Client: What surface of the target, Mini-circle protein from Actinomycetes, does this minibinder cover?

Target sequence: MPSTTRRRDRRRDTPPPRTGGDETETLRGFLDYLRTSIAAKTEGAPEPQVRTAAVPSGTNPLGLLNHLTFVERSMFLGDDVTDWQATFQAAPTDSVAEVVARYRNAVRQANVVLDGCADLGAPVPRPRSDRPAPSVRWALTHMIEETGRHAGHADILRELVDGTTGR

Starting binder: DDEDGFEGGTPEQTVRFRRAQIENILAVIAYVLKKLKNPDPGERRLLLRILRLSRRQLPIARALLREAEAAAA

The two are predicted to dock like this:
């Protein structure tokens, strides 16, 4: 009987189990693990290190989390983003806590949408009408790829700034 | 429009991005210089490293802005 939802407190720094999960549990588990990891790493990086540009592109850990906030909202909530390039930098007046809180709020809302999805092959139920919504499977897979890639970027960028070995 | 945002913007959007990048670098420099007047114990070396990195990136960002401005003209 799959009608009972198992509700757990958010597991920090815990990857999903290797066995026993169905496809949905596995994809969401990897995504939640990555979401938790990048948010914690950003929150744990002090000012001004977290927004210091050590590379010519200006890429920095706070900007990467800011960007991922827009990606989460666009993917699962249908928010319209007119300037994707700008999302890679938080405003100088945004605090780390504000950016992290916005990210976590976007994730919480995205998870409400995902909790309502029974079929990985079905389109994400979002209000955006300018393009067909991707399947839930595609959306989860894409978010795993992008969140993981940027978590890796953030690790190297932090090491460049303060010499701390990342994970 | 790419939903995941991997692609750059219009020339005008890129000009705005590079101006914001410069503003962010200058804000970090100002913060570090202020902290260096009375640094916490053990922080001085890290602050000087951040200052050095930021000062290296500033002329690069300005050159990238000039390129973006030329492309937008």
């Amino acid at each position: 009987m799959p009608s009972t939802t198992r509700r757990r407190d958010r597991r920090r720094d815990t990857p999903p189990p290797r066995t026993g999960g169905d496809e949905t549990e596995t994809l969401r588990g990897f995504l939640d693990y990555l979401r938790t990891s990048i948010a914690a790493k950003t929150e744990g990086a002090p000012e001004p290190q977290v927004r210091t540009a050590a590379v010519p592109s200006g890429t920095n850990p706070l900007g990467l989390l800011n960007h991922l906030t827009f990606v989460e909202r666009s993917m699962f909530l249908g928010d319209d983003v007119t300037d994707w390039q700008a999302t890679f930098q938080a405003a100088p007046t945004d605090s780390v806590a504000e950016v992290v809180a916005r990210y976590r709020n976007a994730v919480r809302q995205a998870n409400v949408v995902l909790d309502g999805c029974a079929d990985l092959g079905a389109p994400v139920p979002r209000p955006r009408s300018d393009r067909p919504a991707p399947s839930v499977r595609w959306a989860l897979t894409h978010m795993i790829e992008e969140t993981g890639r940027h978590a890796g970027h953030a690790d190297i960028l932090r090491e460049l700034v303060d010499g701390t070995t990342g994970r | 429009d790419d939903e995941d945002g991997f692609e750059g913007g219009t020339p005008e959007q890129t000009v705005r991005f590079r101006r914001a990048q410069i503003e962010n670098i200058l804000a970090v420099i100002a913060y570090v210089l202020k902290k260096l007047k009375n640094p916490d114990p053990g922080e001085r070396r890290l602050l000087l490293r951040i200052l050095r990195l930021s000062r290296r990136q500033l002329p690069i960002a300005r050159a990238l802005l000039r390129e973006a401005e030329a492309a937008a003209a």

Consultant: Its two helices cover a proline-rich stretch of the target and neighboring helices, with its N-terminal loop near a charged patch. All structures, and all verdicts on binding, are computed rather than measured. Each trial is compared with the best design so far, the reference.

Client: What is the expected outcome of binder mutations Asn24→Glu/Leu64→Glu?

Consultant: Binding is likely much impaired relative to the reference. Asn24, in helix 1, grazes target Gln89 and Pro92, while Leu64, in helix 2, grazes target Pro56. The variant has no reliable pose, and neither new charge can be blamed individually.

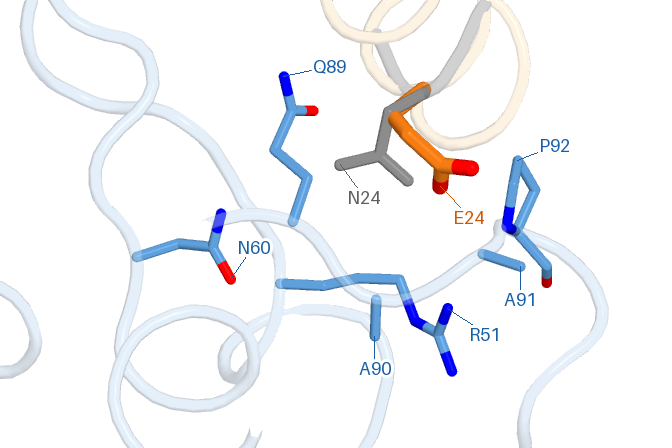
Asn24→Glu is overlaid on the earlier pose near target Arg51, Gln89 and Pro92, with the old side chain gray, the new orange and target residues blue. Here and below, any dashes link polar atoms that lie close in one sampled model; only those that persist from model to model count as bonds in the text.

Client: Any binding penalty from Asn24→Met alone?

Consultant: Yes, a large predicted penalty, again without a dependable pose. Asn24 matters more than its light contacts suggest, perhaps because the site needs a short, neutral, polar side chain.

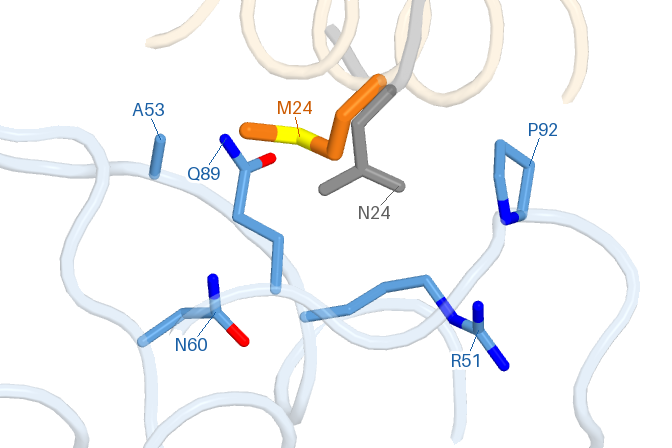
Asn24→Met is overlaid on the earlier pose near target Arg51, Gln89 and Pro92.

Client: Does Gly5→Met/Gly9→Thr retain, exceed or fall short of the reference's binding?

Consultant: It is predicted to retain it. Met5 rests against target Trp84, which glycine only brushes, while position 9 stays marginal to target Gln85. The added packing brings no evident benefit, so the reference stands.

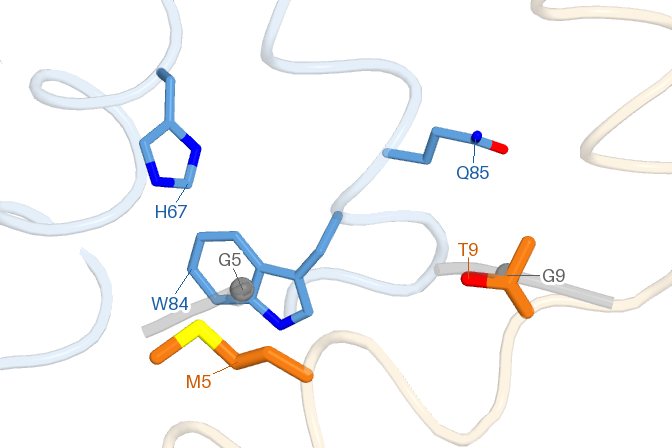
Gly5→Met/Gly9→Thr is shown with target His67, Trp84 and Gln85.

Client: Does Arg49→Ile/Ile50→Met raise binding?

Consultant: It doesn't; it lowers predicted binding. In helix 2, Arg49 hydrogen-bonds to the backbone of target Leu160 and Val161, which isoleucine's side chain cannot do. Met50 keeps Ile50's contacts with target Pro48, Gln49, Thr52 and Val161. The lost bonds are a plausible cause, though the mutations are not separated.

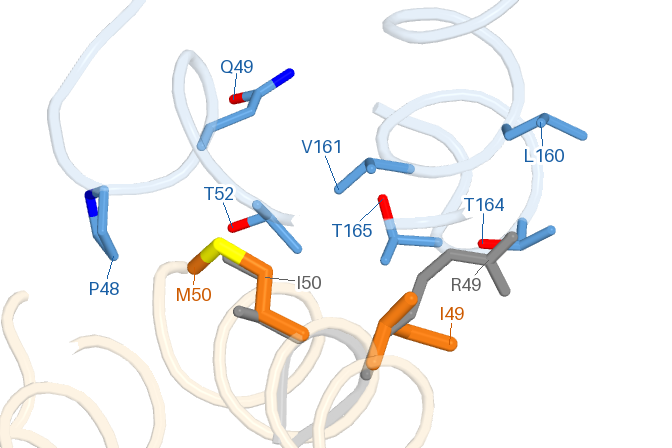
Arg49→Ile/Ile50→Met is shown with target Pro48, Thr52, Leu160 and Val161.

Client: Would Phe17→Ser/Asn24→Leu bind more weakly or more strongly?

Consultant: Far more weakly, the prediction says, with no trustworthy placement. In helix 1, Phe17 lies against target Gln85 and Gln89, and its backbone hydrogen-bonds to the latter. Serine removes the ring while leucine removes Asn24's amide, and either loss could matter.

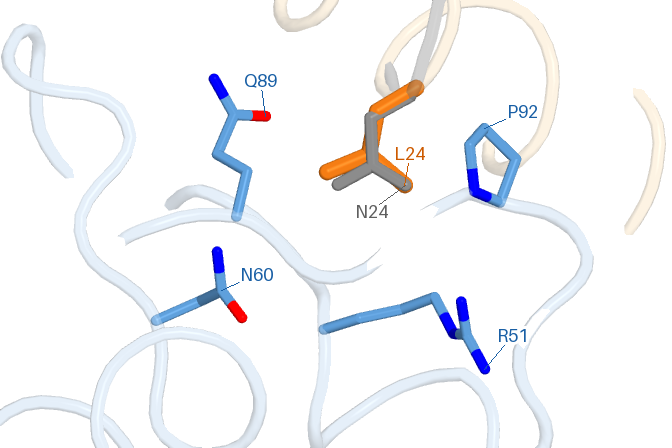
Asn24→Leu is overlaid on the earlier pose near target Arg51, Gln89 and Pro92.

Client: What outcome is expected for Arg18→Ala?

Consultant: Binding is likely severely impaired. Arg18 only skims target Pro56 and Ser57, and alanine makes no lasting contact. However, binder Thr14 loses its hydrogen bond to target Gln85, and binder Gln21 loses its hold on target Pro56 and Gly58. Arg18 may help seat this part of helix 1.

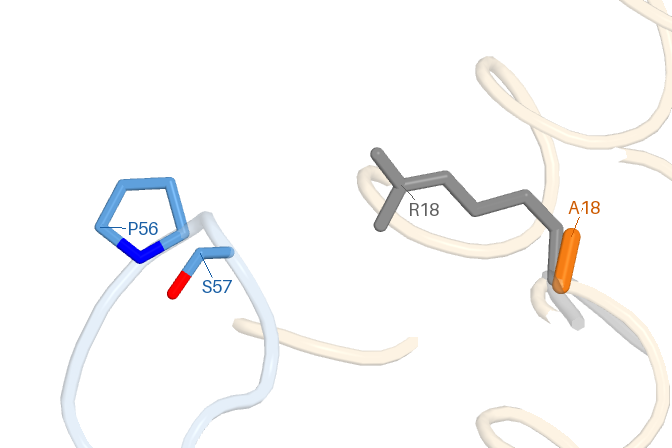
Arg18→Ala is shown with target Pro56 and Ser57.

Client: Any penalty from Leu53→Met?

Consultant: None; it's a predicted bonus, and this becomes the reference. From helix 2, leucine meets target Val161, whereas methionine also reaches target Ala54. That broader hydrophobic contact may outweigh binder Gln57 losing its hydrogen bond and packing with the same alanine.

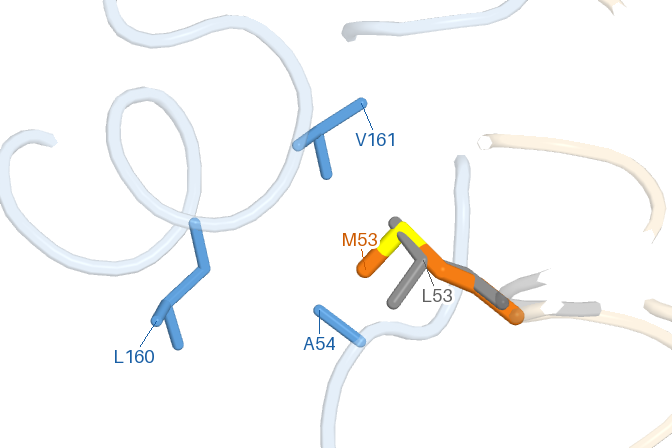
Leu53→Met is shown with target Ala54, Leu160 and Val161.

Client: Does Glu7→Gly match, exceed or fall short of this new reference?

Consultant: It exceeds it in predicted binding and is carried forward. Neither residue at this loop position contacts the target consistently, but binder Asp2 now settles against target Trp84. Extra flexibility or reduced negative charge might help indirectly.

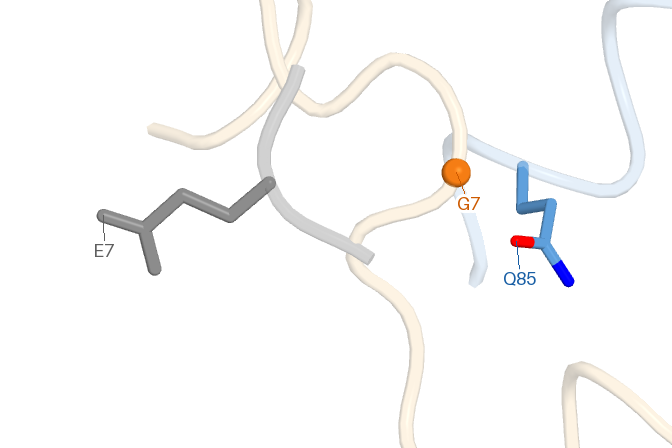
Glu7→Gly is shown near target Gln85, with the old binder overlaid on the new pose.

Client: Say whether Asp4→Arg/Met53→Ile raises binding.

Consultant: It does in the prediction, and both mutations join the reference. Binder Asp4 pairs with target Arg149 but sits near the like-charged target Glu146. Arg4 instead forms a salt bridge with target Glu145, while facing Arg149's positive charge. Ile53 keeps the contacts with target Ala54 and Val161.

Elsewhere, binder Gln57 regains its hydrogen bond, and binder Asn24 and Val32 gain packing against target Gln89 and Pro48, respectively. Neither mutation can take sole credit.

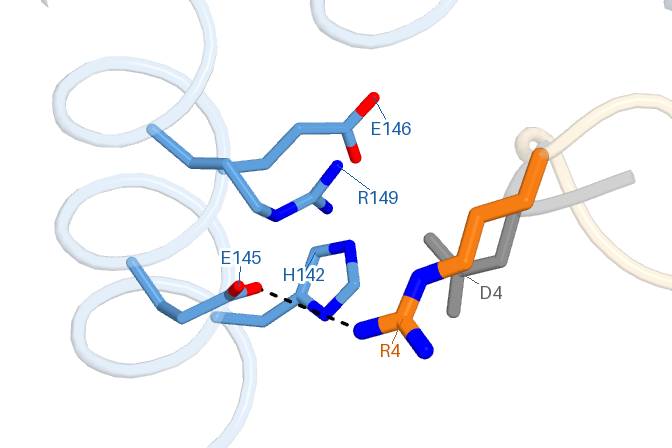
Asp4→Arg is shown with target His142, Glu145, Glu146 and Arg149.

Client: Would Glu23→Ala make binding weaker or stronger?

Consultant: Probably neither; it is modelled as roughly equal. Alanine gives up Glu23's contact from helix 1 to target Pro92, which therefore seems dispensable. The reference keeps Glu23.

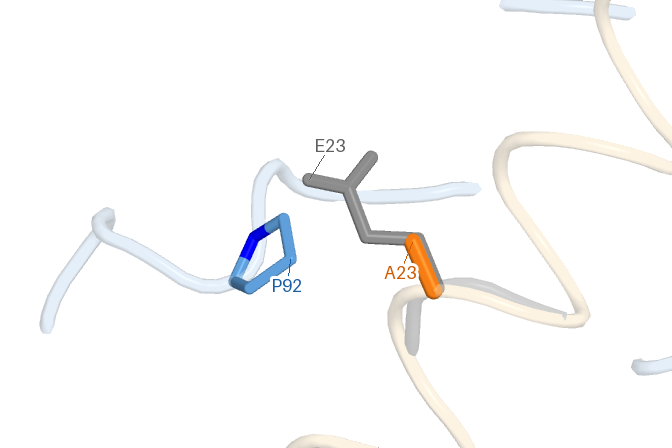
Glu23→Ala is shown with target Pro92.

Client: Give the expected outcome of Gly7→Glu/Gln21→Asn.

Consultant: Likely comparable to the reference, which stays. Gln21 hydrogen-bonds to target Pro56's backbone and lies against target Gly58. The shorter Asn21 bonds instead to target Ser57's backbone and target Gln89, while binder Asn24 loses its bond to Gln89. Glu7 still has no stable partner. The exchanges may balance out, but Asn21's own effect is not isolated.

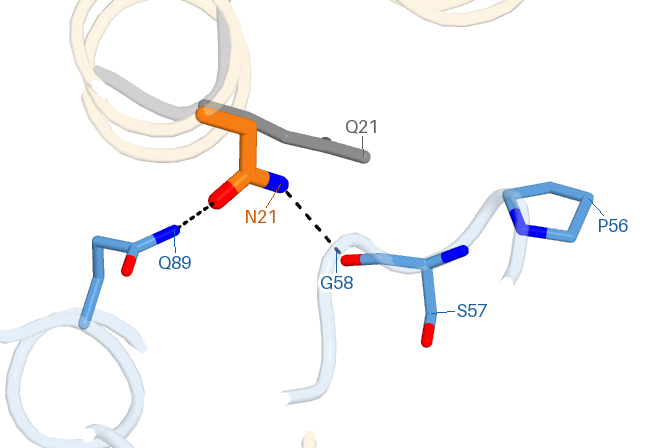
Gln21→Asn is shown with target Pro56, Ser57, Gly58 and Gln89.

Client: Any binding cost to Glu3→Asp/Leu64→Ile?

Consultant: None predicted, and no bonus either, so neither is kept. Loop residue Glu3 hydrogen-bonds to target His142 and, through its backbone, target His67, and leans on target Trp84. Asp3 trades these for a salt bridge with target Arg149, still near target Glu146. Ile64 packs more closely on target Pro56, but binder Gln21 loses its bond there. Gains and losses may cancel.

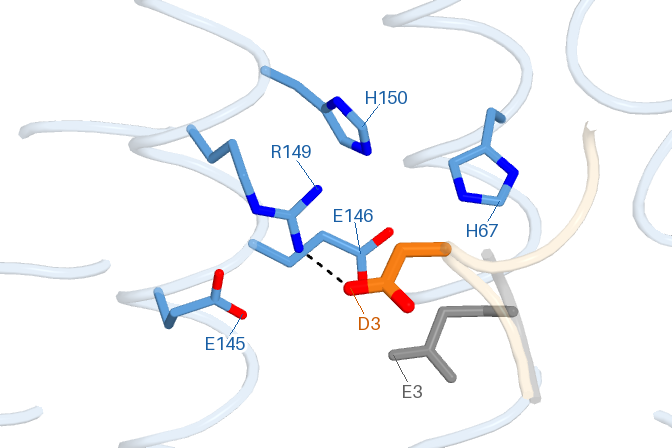
Glu3→Asp is shown near target His67, Glu146 and Arg149, with the old binder overlaid on the new pose.

Client: Does Gln57→Met retain the reference's binding, exceed it or fall short?

Consultant: It is predicted to fall far short. In helix 2, Gln57 lies against target Ala54 and Val55 and hydrogen-bonds to Ala54's backbone. Methionine is similar in size but lacks the amide, a possible cause, although the variant gives no reliable pose to inspect.

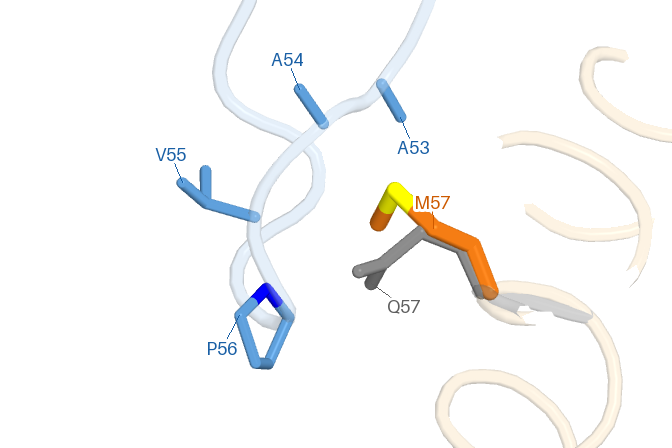
Gln57→Met is overlaid on the earlier pose near target Ala54, Val55 and Pro56.

Client: Does Glu3→Ser raise binding?

Consultant: It doesn't; computed binding is flat, and the reference stands. Serine only brushes target His67, His142 and Glu146. Losing Glu3's bonds may be offset by less repulsion from Glu146, or those bonds may contribute little.

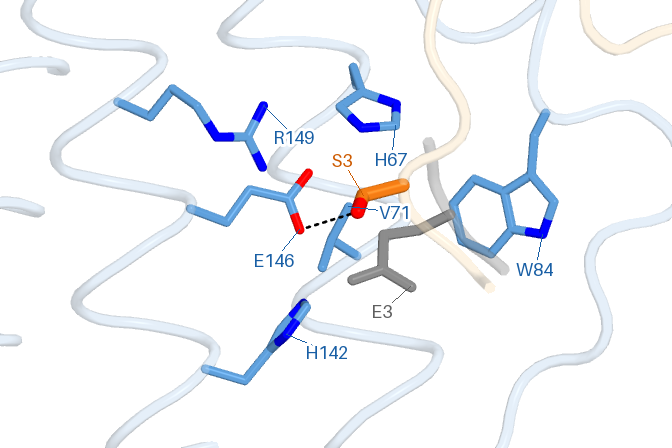
Glu3→Ser is shown with target His67, Trp84, His142 and Glu146.

Client: Would Asp2→Leu/Ser54→Thr bind more weakly or more strongly?

Consultant: Probably neither; predicted binding is about equal, so neither is adopted. Asp2 grazes target Trp84, whereas Leu2 nestles against target Thr59, His153, Ile156 and Leu157, its backbone bonding to target Ser57. Position 54, in helix 2, remains marginal to target Thr52. The loop apparently can shift without net benefit.

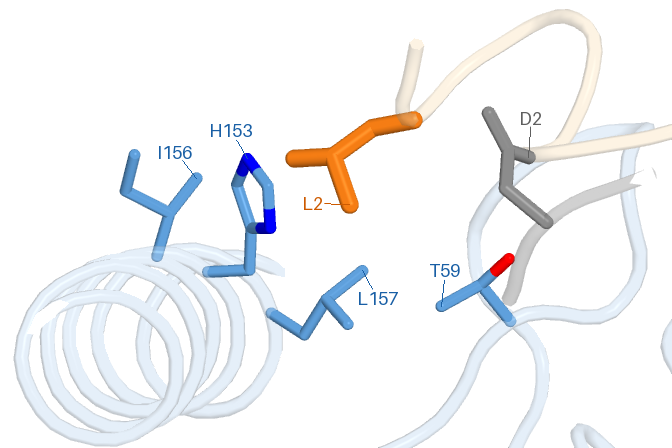
Asp2→Leu is shown near target Thr59, His153, Ile156 and Leu157, with the old binder overlaid on the new pose.

Client: What is expected of Gln57→Leu?

Consultant: Binding is likely greatly impaired, with no dependable pose. Like methionine, leucine cannot supply the side-chain hydrogen bond to target Ala54's backbone, suggesting that hydrophobic bulk alone does not suit this position.

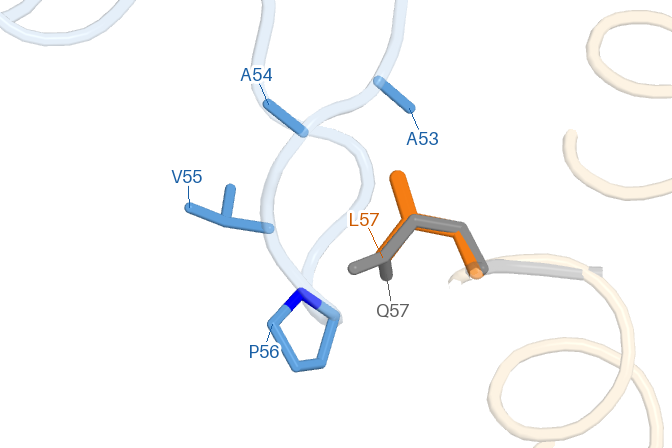
Gln57→Leu is overlaid on the earlier pose near target Ala54, Val55 and Pro56.

Client: Which design ranks best overall?

Consultant: The one carrying Asp4→Arg/Glu7→Gly/Leu53→Ile, predicted to bind far better than the start, with a confidently modelled interface.

Its sequence: DDERGFGGGTPEQTVRFRRAQIENILAVIAYVLKKLKNPDPGERRLLLRILRISRRQLPIARALLREAEAAAA

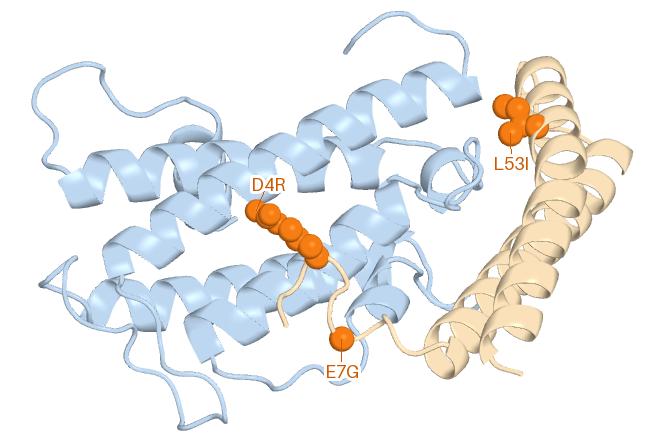
The final complex shows the target in pale blue and the binder in pale orange, with side chains that differ from the start as orange spheres.

Client: What does this target want from a binder?

Consultant: The predictions favor hydrophobic packing bordered by well-placed hydrogen bonds. Binder Val28, Tyr31, Val32 and Ile50 cover target Pro48, while isoleucine or methionine at binder position 53 spans target Ala54 and Val161. Binder Asn24, Arg49 and Gln57 bond to the target backbone, at Arg51, Leu160 and Val161, and Ala54, respectively.

They also favor keeping binder Arg18 and having glycine at position 7. Phe17, Arg49 and Arg4 are supported only by paired mutations. They argue most clearly against hydrophobic replacements for the binder's amides at 24 and 57, and offer no reward for the extra loop contacts at positions 2 and 5.